The target is molybdenum cofactor biosynthesis protein B, a bacterial protein. Its site spans helices, loops and a strand, and offers acidic side chains, exposed backbone and a small nonpolar patch.

Target sequence: MKKPLRVAIITVSDKGHRGEREDRSGKYIMQYFEEKGWEITDYEIVPDEKDMISKKLKSISDNEKADLILTTGGTGFSPRDVTPEATDGVIEKKVPGFSEIIRIGGQKKTPRAILSRGVSGIRKKTLIINLPGSIKGVKDSLELIYRPLPHGIDILTGSDTECGQ

Starting design, a 78-residue helical minibinder: MSDLDELERFLQRTPELRRIYRKYPHIFWLIRRRGGRRRRRLMRLLLRNLASEADAIGDRAFRREVRRVRRRLRRESQ

Here is the predicted structure of the unmutated complex.
Amino acid sequence: MKKPLRVAIITVSDKGHRGEREDRSGKYIMQYFEEKGWEITDYEIVPDEKDMISKKLKSISDNEKADLILTTGGTGFSPRDVTPEATDGVIEKKVPGFSEIIRIGGQKKTPRAILSRGVSGIRKKTLIINLPGSIKGVKDSLELIYRPLPHGIDILTGSDTECGQ
Amino acid sequence: MSDLDELERFLQRTPELRRIYRKYPHIFWLIRRRGGRRRRRLMRLLLRNLASEADAIGDRAFRREVRRVRRRLRRESQ
């Protein structure tokens, strides 16, 4: 039976977590997926702490709360930027194409795109993709990665009877 | 007055509650533009986050308000 694809959105931001900054990027992601008919199953702002990020990623994937987790923030060069390391610690299968196209496709619009250390991979039945922190980076990334997501997730979750039954 | 309007007004009562509101204003905006099942899903998401915020700051009145709205939402979905 058909059911909506499910996305969880995790913003990684010390200031956002403290309520000191509006989370424009996370809100853009929420609107993007809501307009495409996905169910938003989680939206949280977590601090730039590796263990807290990893715990949230595992909680969502291990409890099957979403088919897709998108993070935004914490992928740059700052000493506080640890989202890729937190994500690497929880993924079971690497799926590097998403993070590769975000960098390579993104650089055509913004040279700084190649400075992103974002990663992408699978844990259990959940796909996890790190997005840049800026709203422009998020917009560019979503346009680059969206088209294959519904099909890839159908395969991952067994909605395609050929793959998961 | 809608449950959403009541929650938004409640979150204006103190500087601490206003900081919490600042984390979620787009969810309030989005809920107002939806009806039916999509509105109910977004309301559940908002209330879960607000429950977590109420627990984190130890605000009993806030916790009670979130619980009241959650109960009302459950009755409406039956």

All structures and binding outcomes here are computational estimates, and none has been measured. Mutations are always in the binder, and each trial builds on the running best.

## Trial 1

The predicted binding call for R to H at position 22, Y to D at 24 and R to N at 38 is a large loss. The variant has no reliable pose. Beforehand, Y24 rests on target Y43, and R38 binds target E34 through a salt bridge and a backbone hydrogen bond. Losing either the ring or the charge could be costly.

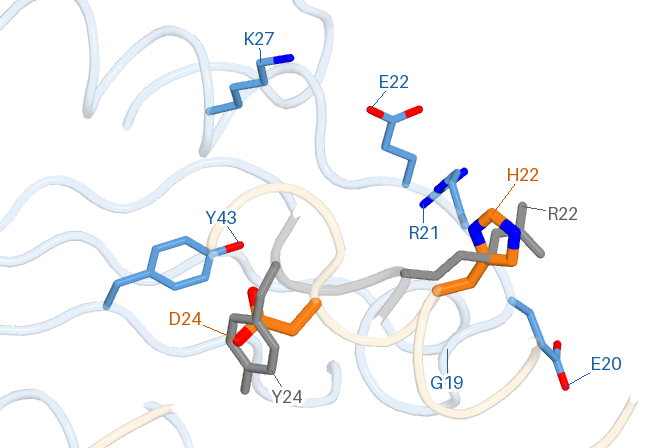
Positions 22 (R to H) and 24 (Y to D) near target R21, E22 and Y43, with old side chains gray, new ones orange and target residues blue. The close-ups each come from a single predicted structure, whose polar contacts are dashed; the text counts only contacts that most of the models share.

## Trial 2

From what the model says, H to F at position 26 with L to M at 30 likely enhances binding. Both keep their contacts, while position 26 adds target M30 and position 30 adds target Q31. A nonpolar ring and a flexible chain plausibly fit this helix better, though neither is tested alone. Both are carried forward.

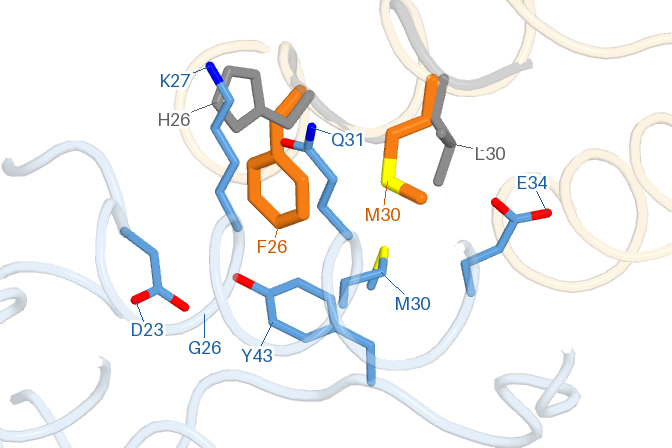
Positions 26 (H to F) and 30 (L to M) near target K27, M30, Q31 and E34.

## Trial 3

With K to V at position 23, M to F at 30 and R to K at 48, the modelled grip loosens sharply. No dependable complex emerges. In the running best, K23 hydrogen-bonds to the backbone of target H17, which valine's side chain cannot do, although the other mutations may contribute.

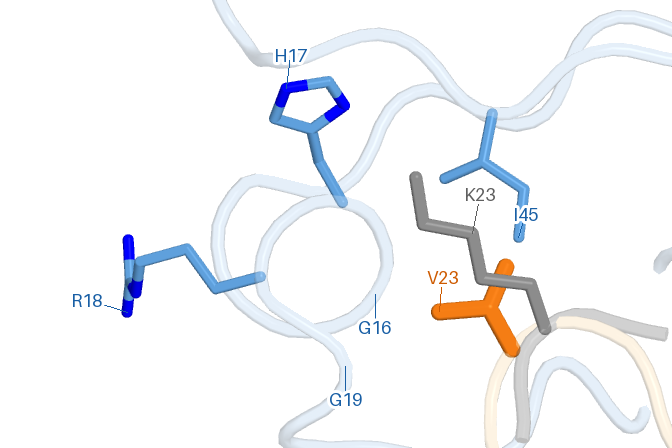
K to V at position 23, near target H17, G19 and I45.

## Trial 4

The binder bearing R to M at position 34 and L to M at 45 is predicted to underperform the running best. M34 still touches target E34 but forfeits the salt bridge, a plausible cost. M45 trades target I40 for T41, and binder W29 leaves target Q31.

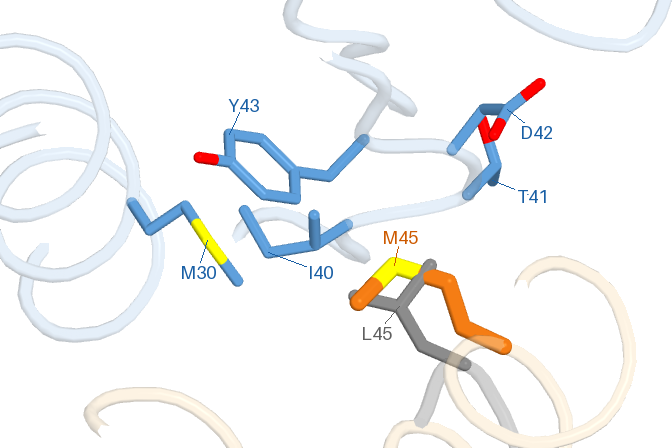
L to M at position 45, near target I40, T41 and Y43.

## Trial 5

Together, L to R at position 17, W to D at 29 and M to F at 30 seem to leave predicted affinity intact. Position 17 stays off the interface, 29 loses target Q31, and 30 loses target E34. Those contacts appear dispensable in this combination, but the mutations are not kept.

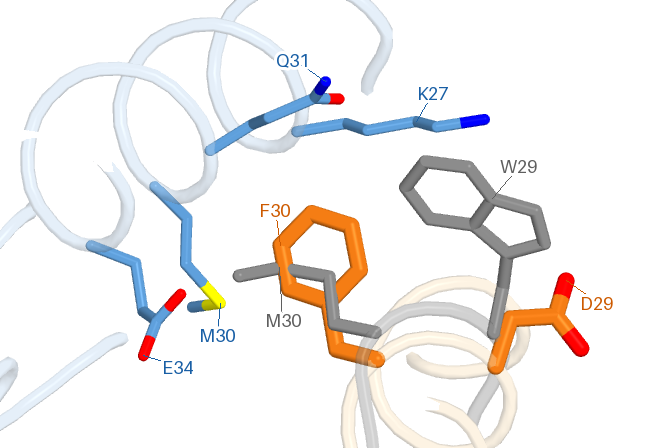
Positions 29 (W to D) and 30 (M to F) near target M30, Q31 and E34.

## Trial 6

Changing K to T at position 23, I to A at 27 and R to M at 38 is expected to weaken binding greatly. The binder cannot be placed with confidence. Threonine is probably too short to reach target H17, alanine offers less surface to target M30 and Y43, and methionine has no charge for target E34.

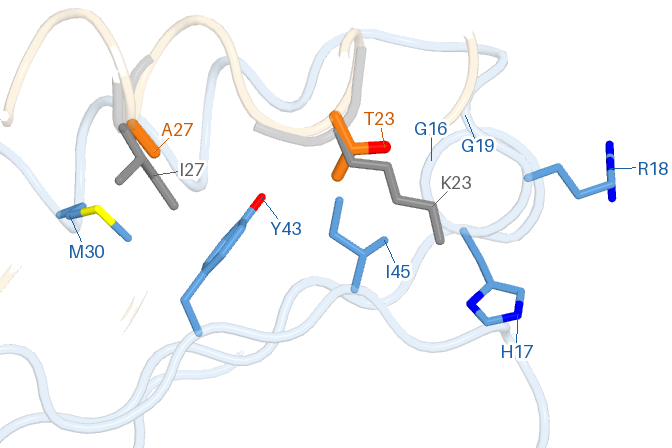
Positions 23 (K to T) and 27 (I to A), overlaid on the earlier pose near target H17, M30 and Y43.

## Trial 7

The computed call for K to I at position 23, M to R at 30 and R to K at 48 is a large loss. The pose is uncertain, so only the old contacts offer clues. Isoleucine removes the hydrogen-bond donor for target H17, and arginine may put a charge against nonpolar target M30.

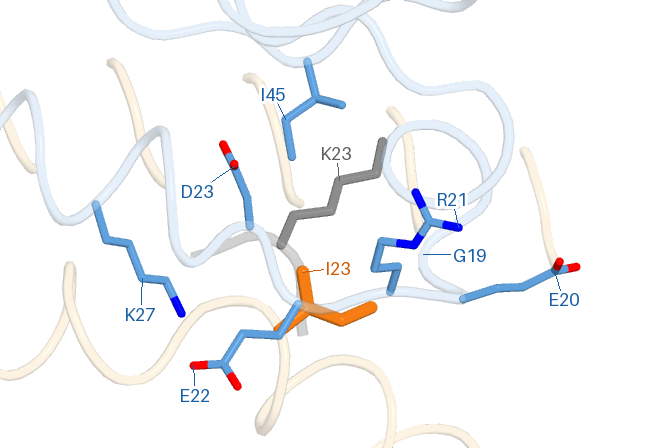
K to I at position 23, near target G19, E22 and I45.

## Trial 8

According to the model, I to Y at position 27 with R to Y at 41 likely diminishes binding severely. No convincing arrangement is found. Tyrosine may be too bulky where I27 meets target M30 and Y43, and position 41 gives up a positive charge beside target E39.

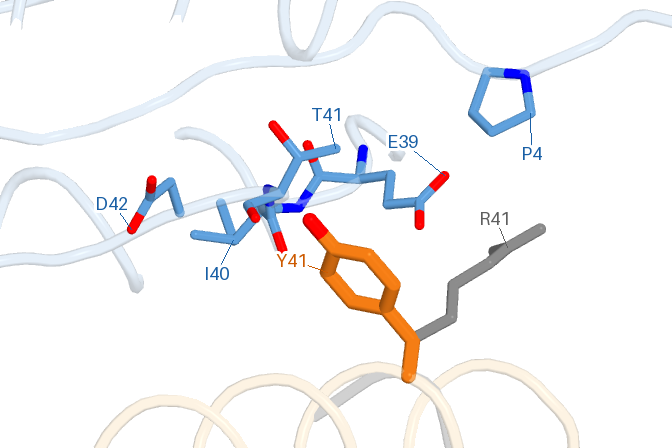
R to Y at position 41, overlaid on the earlier pose near target P4 and E39.

## Trial 9

With F to L at position 10, G to S at 35 and D to E at 55, the predicted grip tightens. None of these positions touches the target consistently, before or after, so contacts do not explain the gain. All three mutations are carried forward.

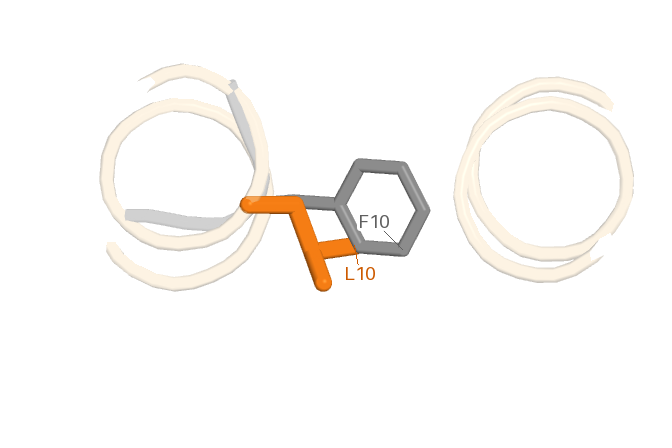
F to L at position 10, with no target residue close enough to draw.

## Trial 10

The binder bearing R to I at position 19, F to I at 26 and R to P at 41 is predicted to fall far below the running best. I26 touches more target residues than F26 does, and P41 still meets target E39. However, binder K23 loses its hydrogen bond to target H17, and binder R48 approaches the like-charged target K65. Proline may also distort the binder's third helix.

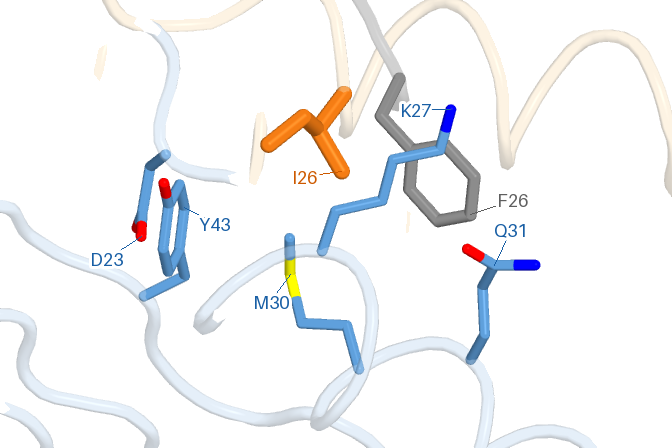
F to I at position 26, near target D23, K27 and M30.

## Trial 11

Pairing K to R at position 23 with R to L at 41 seems to diminish computed affinity. R23 keeps the hydrogen bond to target H17 but no longer lies against H17 or G19, suggesting that lysine fits better. L41 meets target E39 without a complementary charge, and a new salt bridge from binder R44 to E39 apparently does not compensate.

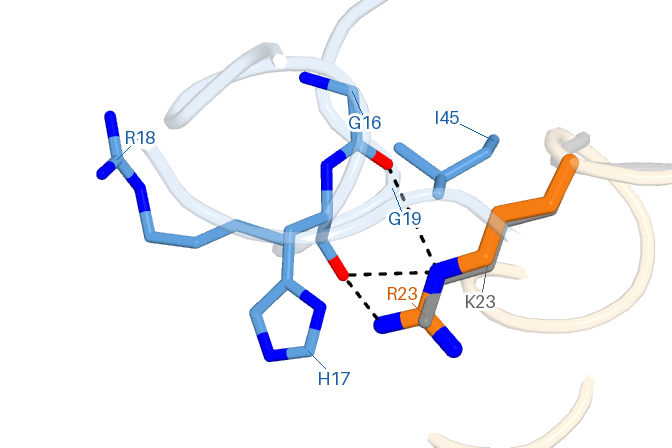
K to R at position 23, near target H17, G19 and I45.

## Trial 12

Changing P to G at position 25, W to D at 29 and R to A at 67 is expected to improve binding greatly. None of the new residues holds a lasting target contact, but binder R19 now settles against target G19, and binder R22 against target E22. Removing proline may let the second helix adjust, though no variant isolates this. All three mutations are carried forward.

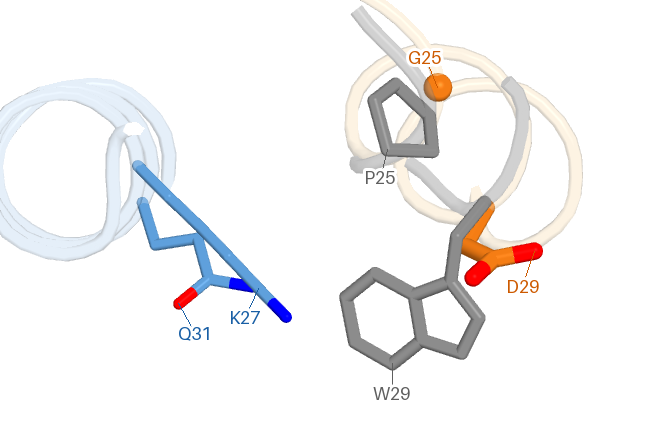
Positions 25 (P to G) and 29 (W to D) near target K27 and Q31.

## Trial 13

The predicted call for R to S at position 22, R to Y at 38 and N to M at 49 is a large loss. S22 keeps a hydrogen bond to target G19 but loses the packing along G19 to E22. Y38 only grazes target E34, and M49 touches target Y43 without bonding to its backbone. The lost reach and polar bonds probably add up.

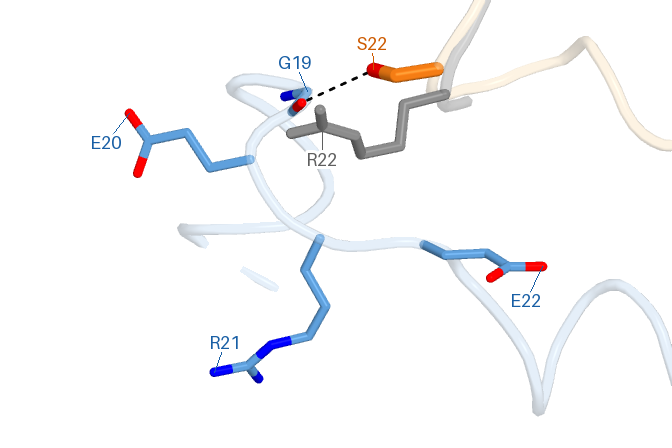
R to S at position 22, near target G19 to E22.

## Trial 14

From what the model says, F to L at position 26, R to K at 37 and R to Q at 48 likely diminish binding greatly. The smaller L26 no longer reaches target Y43, and K37 loses a faint contact with target M1. Position 48 switches its hydrogen bond from the backbone of target T41 to D42, while binder L45 leaves target M30. Poorer coverage of the nonpolar patch is one possible cause.

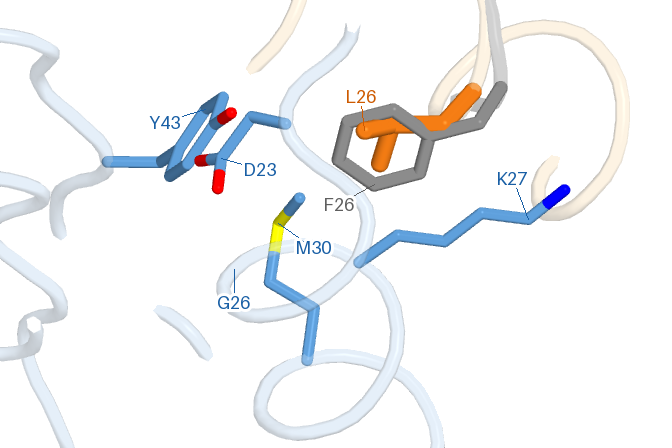
F to L at position 26, near target K27, M30 and Y43.

## Trial 15

With R to Q at position 19 and L to N at 45, the modelled grip loosens sharply. Q19 only brushes the target around G19. N45 gains a hydrogen bond to the backbone of target Y43 but abandons target M30 and I40, probably a poor exchange. Among other shifts, binder R38 loses its hydrogen bond to target E34.

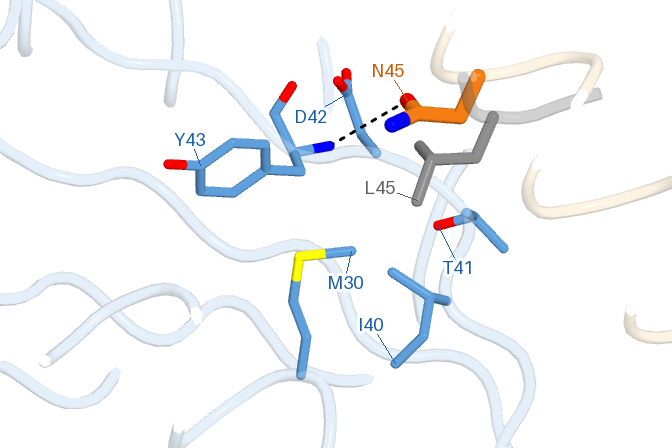
L to N at position 45, near target M30, I40 and Y43.

## Trial 16

The binder bearing R to K at position 22, F to Y at 26 and L to Y at 45 is predicted to trail the running best by far. No trustworthy pose results. F26 and L45 both meet target M30 and Y43, where larger, more polar tyrosines may crowd the interface.

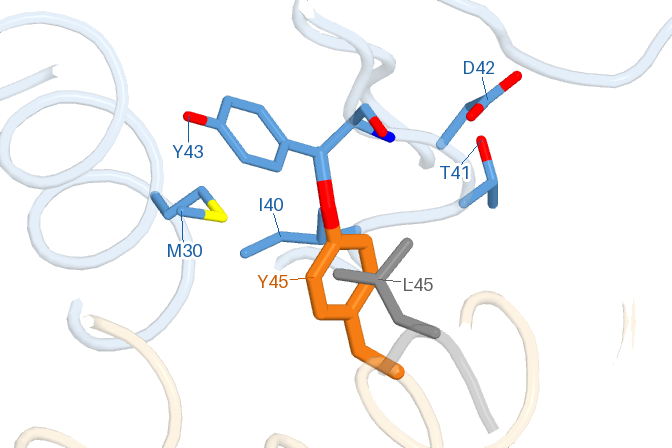
L to Y at position 45, near target M30, I40 and Y43.

## What the target wants

The best design comes from trial 12 and is predicted to bind far better than the start. It combines the mutations of trials 2, 9 and 12.

Final sequence: MSDLDELERLLQRTPELRRIYRKYGFIFDMIRRRSGRRRRRLMRLLLRNLASEAEAIGDRAFRREVARVRRRLRRESQ

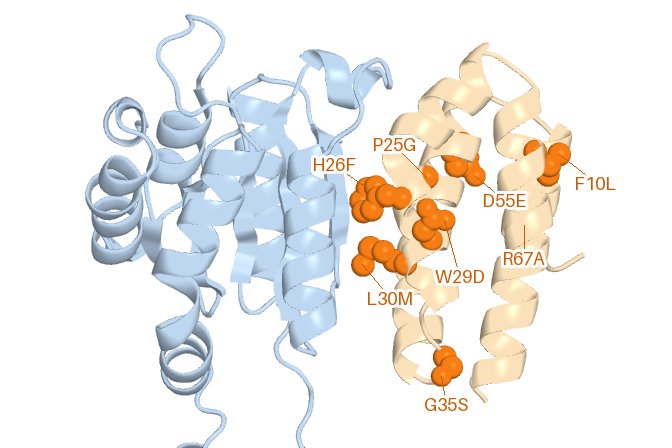
The final complex, with the target pale blue, the binder pale orange and side chains that differ from the start as orange spheres.

The predictions favor a nonpolar center, with binder F26, I27, M30 and L45 around target M30, and binder Y24 on target Y43. Around it they favor arginines at 34, 38 and 41 facing target E34, E35 and E39. They also favor hydrogen-bond donors that reach the target's backbone: binder R22, K23, R48 and N49 meet target G19, H17, T41 and Y43, respectively.

The same predictions argue against replacing binder K23, removing those arginines, or putting tyrosines or small polar residues in the center. Positions outside the interface are worth varying too. Because every trial combines mutations, each preference for a single position remains an inference.